Designing a minibinder for an AlpA family regulator

The target is an AlpA family transcriptional regulator from Alphaproteobacteria, or possibly one domain of it. Its site spans helices, strands and loops, mixing arginines with small polar and hydrophobic side chains. All structures and effects on binding here are computed estimates, not measurements.

Target sequence: MAKFATSTNKILLSRDDLKELGIWQSNSTLIRLEQAGRFPVRIRLSGACVCWDREEVLSWIEARKAERASWTYADAR

Starting binder, 71 residues: SEEEAIKEAGTQFALEVIFKLMSKDPELSAAMNDKAIDKLADKIADKVGKMIMAGDEDEAWRYVEKAVKSS

Predicted complex (target, then binder):
């Protein structure tokens, strides 16, 4: 099975994996979101190695999708 | 690549130190915006990462502190 290897298949996601999922906020913004409880808190594996839980990130993405009805007031006719 | 992994580790370590310093120093926190924070971390990432890979975590911490005070 020859698929592009993507970050979405990992259990633990790197910063680059987050970018591949469309999460382009700057590192400092992500830290502030984590501290505010508005983004999944990073997991420290060892030394300076950090990652994020895939299920938590995907749930966060779904929450953002659910919010779009309140963000865009489309002239639905 | 190994170079990208080293730089990423250096970036995340530097940011951790910067935010910890800011949490203890309101004047520093008021003086640094997110663009400056991200730019500084990126600037020193490679060197910090190499220190981390060498096991010199205390040296890396002091290096970031010095870089913050210089900015």
């Amino acid at each position: 099975m020859a698929k592009f290897a993507t970050s979405t298949n990992k259990i633990l996601l790197s910063r680059d994996d987050l970018k591949e999922l469309g999460i382009w906020q700057s590192n400092s913004t992500l830290i502030r979101l984590e501290q505010a409880g508005r983004f999944p808190v990073r997991i420290r594996l060892s030394g300076a190695c950090v990652c994020w839980d895939r299920e938590e990130v995907l749930s966060w993405i779904e929450a953002r999708k659910a919010e779009r009805a309140s963000w865009t007031y489309a002239d639905a006719r | 690549s190994e170079e990208e992994a080293i730089k990423e580790a250096g970036t995340q370590f530097a940011l951790e130190v910067i935010f910890k310093l800011m949490s203890k120093d309101p004047e520093l926190s008021a003086a640094m915006n997110d663009k400056a924070i991200d730019k500084l971390a990126d600037k020193i990432a490679d060197k910090v990462g190499k220190m981390i890979m060498a096991g010199d975590e205390d040296e890396a911490w002091r290096y970031v502190e010095k870089a913050v005070k210089s900015s």

In the starting binder's helix 1, E8 rests against target R15, A9 and F13 against target A48, and L15 and F19 around target I31. Binder Q12 hydrogen bonds to target N27 and R42, and E16 pairs with target R44. From helix 3, D34 pairs with target R32, D38 hydrogen bonds to target S26 and S28, and I52 meets target A48. Each round changes the parent, meaning the best binder so far.

Round 1 makes L15R, F19W and D38P. Predicted affinity declines steeply from the parent. L15 and F19 both cover target I31, and the replacements bring charge and bulk there. Proline also removes the side chain that bonds to the target serines and may distort helix 3. Any of these could be responsible.

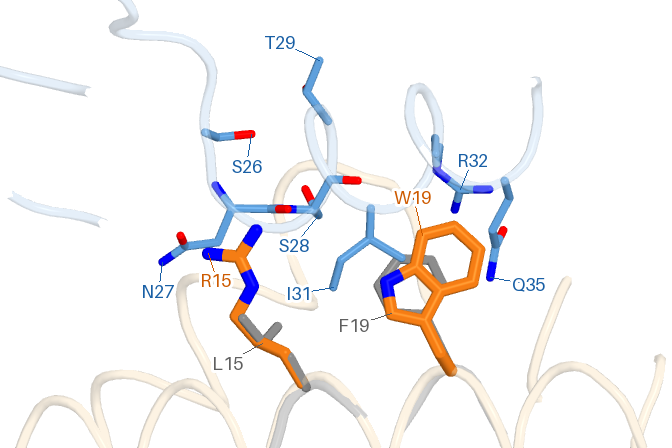
F19W and L15R overlaid on the parent's pose near target N27, I31 and R32, with old side chains gray, new ones orange and target residues blue. Only one of the repeated predictions is pictured each time, with dashes for its possible hydrogen bonds; the text goes by what most predictions agree on, which may be fewer bonds.

Round 2 combines Q12D, D38A and E57I, which are likely very detrimental to binding. No reliable arrangement emerges. Alanine cannot keep D38's hydrogen bonds to target S26 and S28, a plausible cost, while aspartate shortens the reach of position 12. E57 only grazes target G47 in the parent.

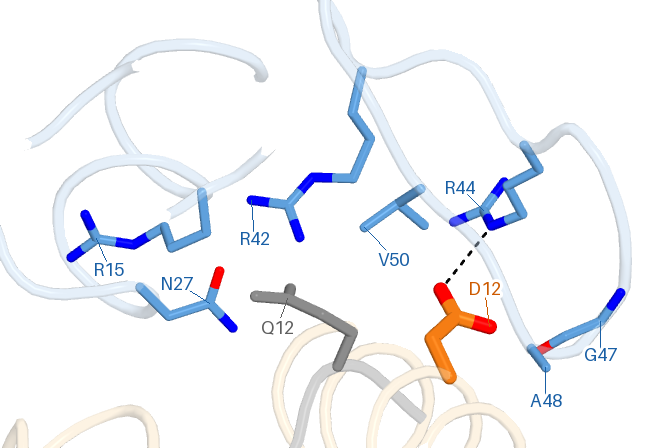
Q12D near target N27, R42 and V50.

Round 3 tries E16Y and F19Q, and the computed call is greatly weakened binding. Tyrosine gives up the salt bridge to target R44, and glutamine puts a polar group where a ring lies across target S28, I31 and R32. The two effects cannot be separated.

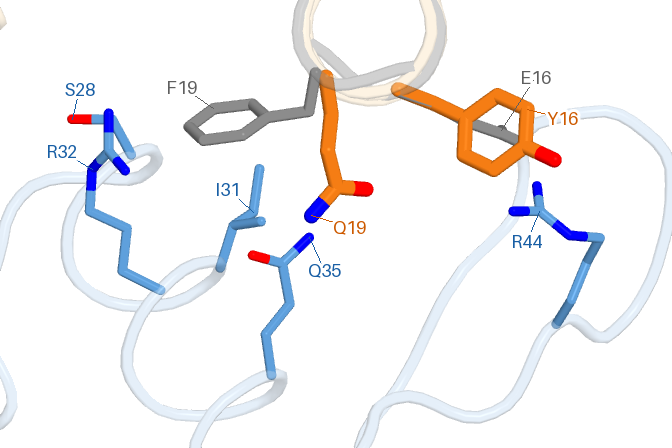
F19Q and E16Y overlaid on the parent's pose near target I31, R32 and R44.

Round 4 brings Q12E and A36K. Judged against the parent, they confer diminished predicted binding. Glutamate lacks the hydrogen bond donor of glutamine, which may matter beside target N27. A36 has no stable contact, though a new lysine there could still contribute.

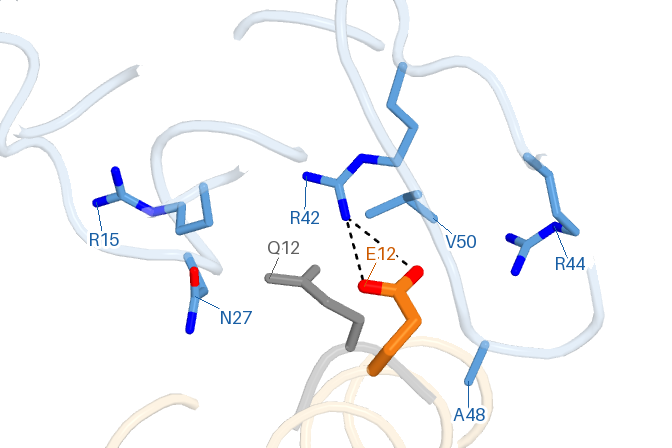
Q12E near target N27 and R42.

Round 5 makes Q12D, D25N and N33D. The expected effect on affinity is strongly detrimental. Only Q12 has steady contacts, with target N27, R42 and V50, but the other replacements move a charge within the binder's loops. With the variant's placement uncertain, the cause stays open.

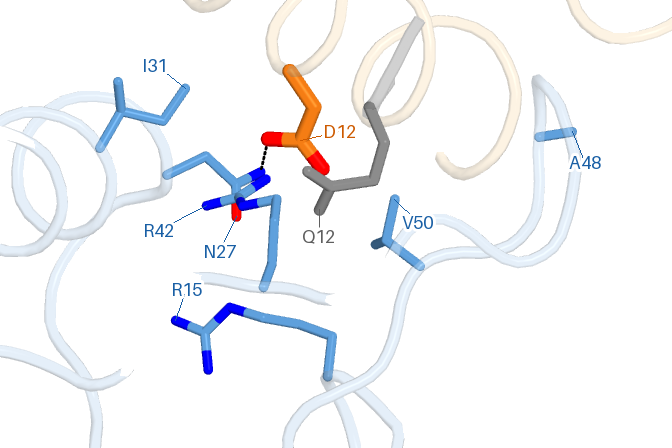
Q12D among target N27, I31, R42 and V50.

The round 6 variant, E8P with A9E and F19Y, is dropped, as it is predicted to bind far worse. Proline removes the side chain touching target R15 and may disrupt helix 1. Glutamate may crowd target A48, and tyrosine adds a hydroxyl to the ring covering target I31.

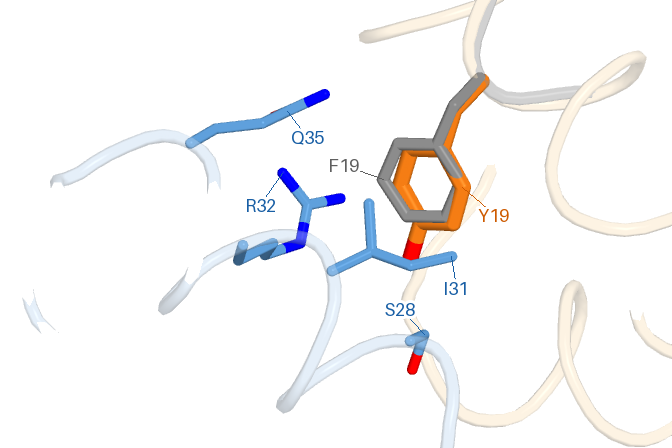
F19Y overlaid on the parent's pose near target S28, I31 and R32.

Round 7 introduces E16R and M53E. Predicted affinity improves over the parent, and both are carried forward. Binder R16 loses the salt bridge to target R44, but lies against that arginine despite their like charge and hydrogen bonds to the backbone of target G47. This may outweigh the lost contacts of E8 with target R15 and Q12 with target N27. Binder E53 has no steady partner, and neither replacement is tested alone.

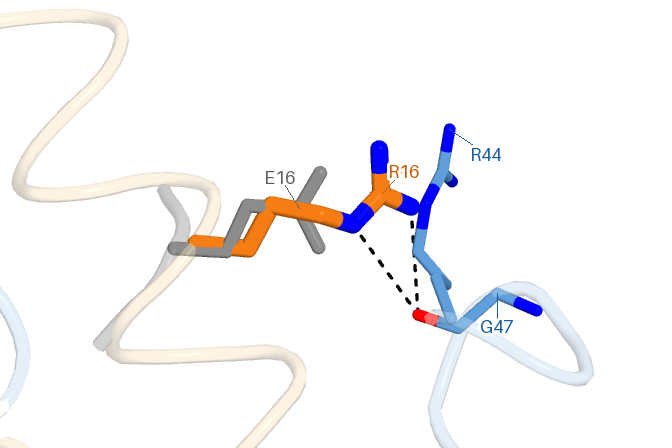
E16R beside target R44 and G47.

Round 8 tests E8N, Q12F and R16E, a set likely detrimental to binding relative to the new parent. The phenylalanine touches target R15, N27, I31, R42 and W52, binder E16 pairs with target R42 and R44, and N8 hardly engages. Those contacts alone do not explain the decline. It may instead reflect binder F13 leaving target A48 and binder E4 approaching the like-charged target D16.

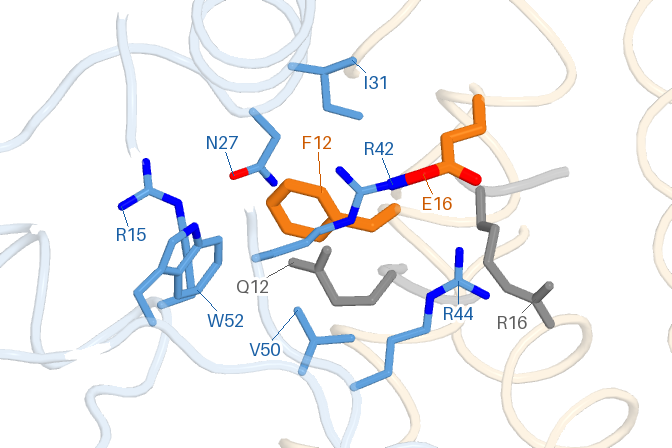
Q12F and R16E near target R42, R44 and W52.

Round 9 makes F13V, L15K and D34N, and modelled binding is much weaker. Valine offers target A48 less surface, lysine places a charge by target I31, and asparagine cannot form the salt bridge to target R32. Each is a plausible loss.

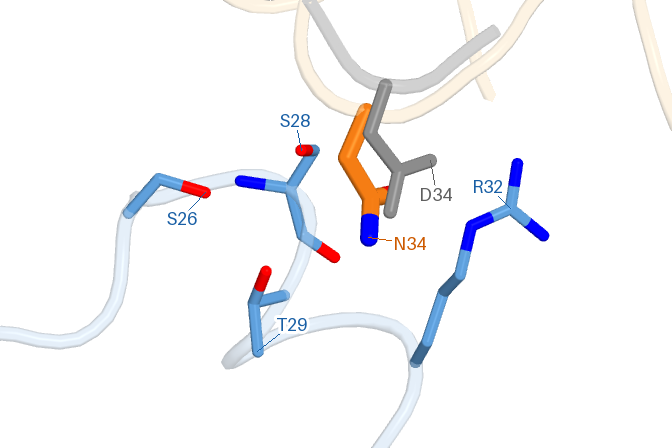
D34N overlaid on the parent's pose near target S28 and R32.

Round 10 combines A9M, F13Q and F19H. Against the parent, they confer sharply diminished predicted binding. Both phenylalanines become more polar, probably weakening the packing at target A48 and I31, while methionine needs more room than A9.

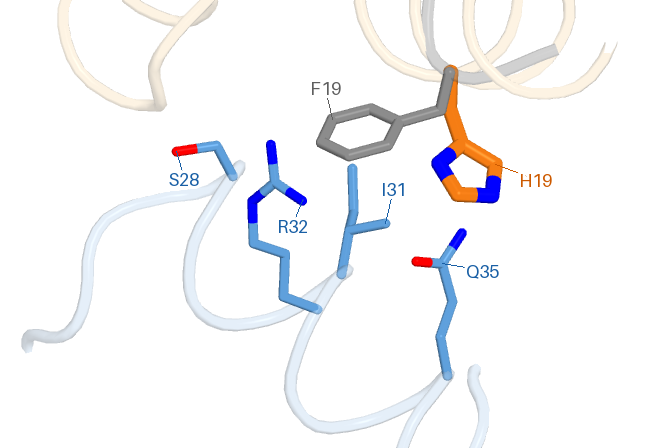
F19H overlaid on the parent's pose near target I31 and R32.

Round 11 tries Q12D, F19M and M22A. The computed effect on affinity is severely detrimental. Q12's hydrogen bond to target R42 is at stake, and flexible methionine may cover target I31 less well than a flat ring. M22 only brushes target R32. The new contacts cannot be determined.

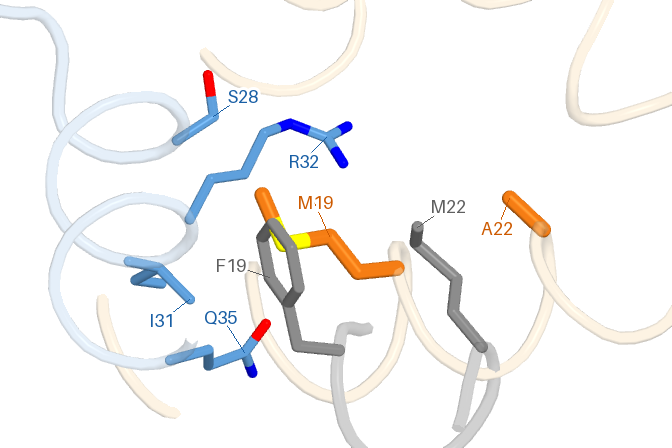
F19M and M22A near target I31, R32 and Q35.

The round 12 variant, Q12N with D56K, is set aside, with far worse expected binding. Asparagine keeps the amide but is one carbon shorter, so it may miss target R42 and V50. D56 makes no lasting contact, although reversing its charge could be unfavorable near an arginine-rich site.

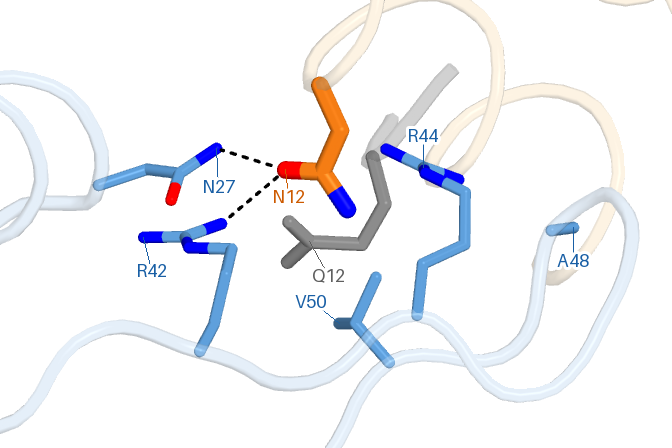
Q12N near target R42 and V50.

Round 13 makes E8Y, Q12D and I18M. Predicted affinity rises above the parent's, and all three are kept. Where E8 skims target R15, tyrosine settles against target R15, V50 and W52. Binder D12 forms a salt bridge with target R42 and still touches V50, while binder M18 has no steady contact. The binder shifts: T11 meets target N27, E4 nears target D16, F13 leaves target A48 and R16 leaves target R44. Since Q12D also appears in three much poorer variants, its value seems to depend on the accompanying replacements.

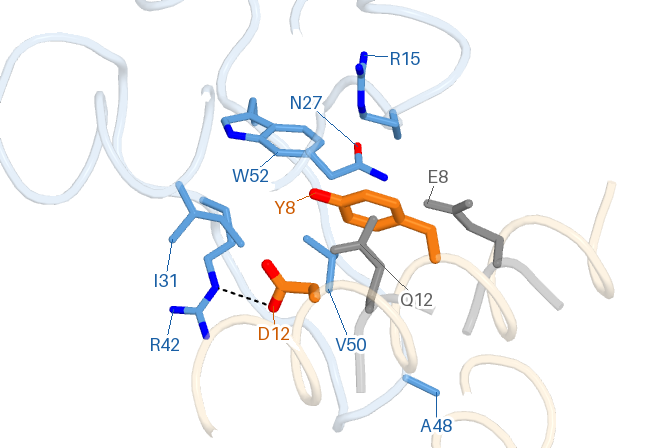
Q12D and E8Y near target R15, R42, V50 and W52.

Round 14 brings Y8Q, N33S and A45G, which are predicted to be very detrimental to binding. Glutamine lacks the broad ring that covers target R15, V50 and W52. The other two positions do not steadily touch the target, but glycine may loosen helix 3.

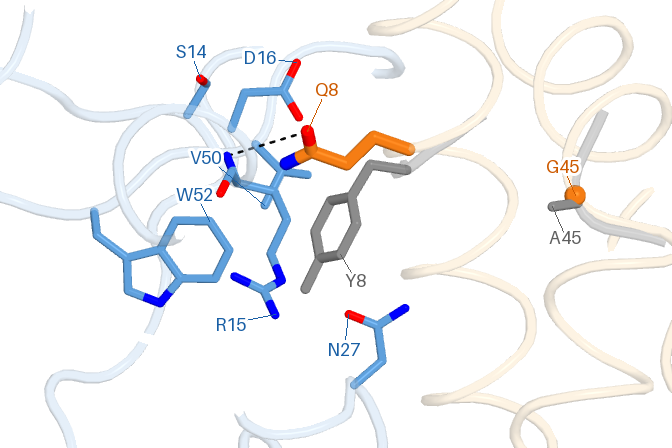
Y8Q and A45G, shown with target R15, V50 and W52.

Round 15 combines E4A, T11I and V64I. The computed call is improved binding, and this becomes the parent. Alanine removes a negative charge beside target D16, probably easing repulsion. Binder I11 keeps the contact with target N27 using a more hydrophobic side chain, and I64 has no regular partner on the target. Their individual shares are unknown.

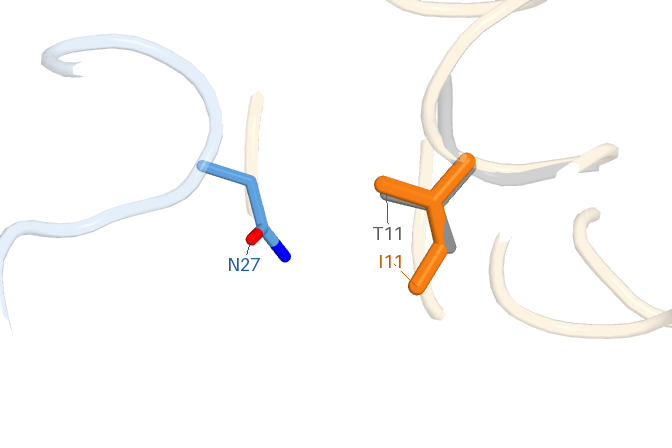
T11I beside target N27.

Round 16 tests Y8Q, R16Q and A31K. Judged against the parent, they confer greatly diminished modelled binding. Binder R16 by now lies against target I31 and R42 and pairs with target E34, a salt bridge glutamine cannot make. Binder A31 has no stable contact. A second large decline involving Y8Q suggests the ring matters, without isolating it.

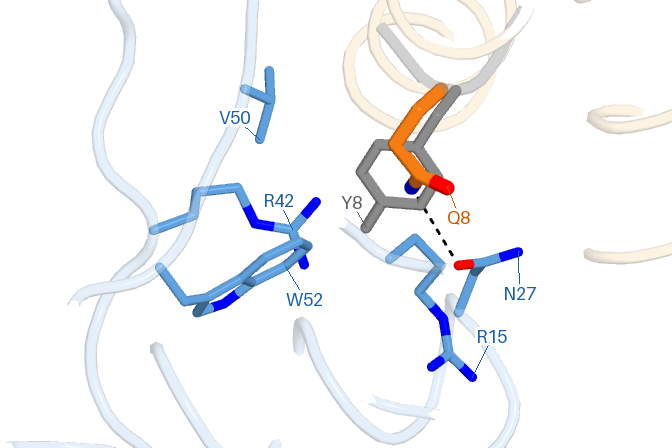
Y8Q near target R15, V50 and W52.

Round 17 makes A5V and I6W. The expected effect on affinity is strongly detrimental. Both parent residues only skim target A48, so the contacts explain little. Larger side chains may crowd that target loop, and valine suits a helix less well than alanine.

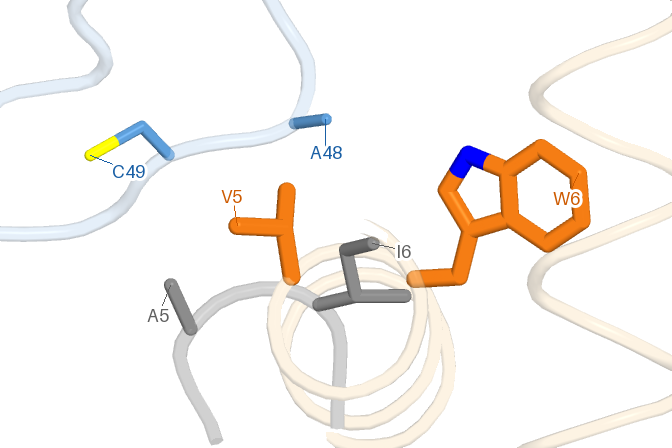
A5V and I6W near target A48 and C49.

The round 18 variant, A9G with I37M and A67L, brings no clear predicted gain or loss, so the parent stays. Glycine loosens the contact with target A48, while binder I52 and E53 gain contacts there, perhaps compensating. Binder M37 just reaches target R32, and L67 has no steady contact.

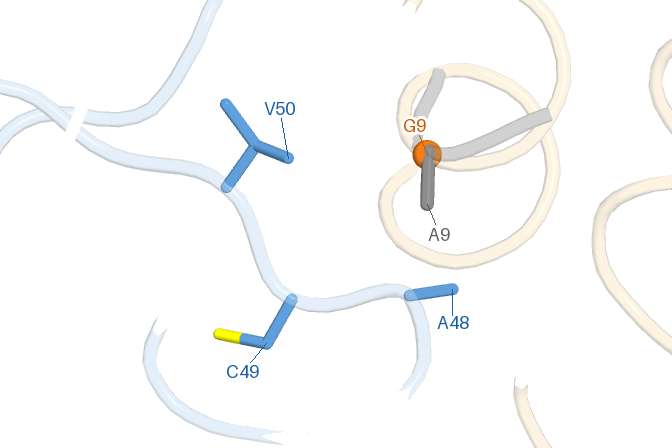
A9G near target A48, C49 and V50.

The best design comes from round 15 and is predicted to bind far better than the start. It carries E4A, E8Y, T11I, Q12D, E16R, I18M, M53E and V64I.

Final sequence: SEEAAIKYAGIDFALRVMFKLMSKDPELSAAMNDKAIDKLADKIADKVGKMIEAGDEDEAWRYIEKAVKSS

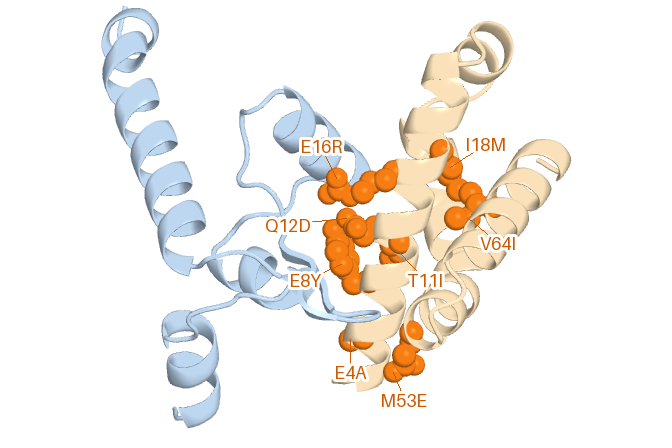
The final complex, with the target pale blue, the binder pale orange and side chains that differ from the start as orange spheres.

The predictions favor an interface carried by binder helix 1: an aromatic ring at 8 against target R15, V50 and W52, a small residue at 9 by target A48, and hydrophobic I11, L15 and F19 along the target helix from N27 to R32. In that setting they favor aspartate at 12 for target R42 and arginine at 16 for target E34. Further along the binder, D34 pairs with target R32, D38 hydrogen bonds to target S28, I52 and E53 rest on target G47 and A48, and E57 pairs with target R44.

Although the replacements all come in groups, the predictions argue against proline in the contacting helices, positive charge at binder position 15, added bulk at 5 and 6, an acid beside target D16, and giving up Y8, F19, D34 or D38.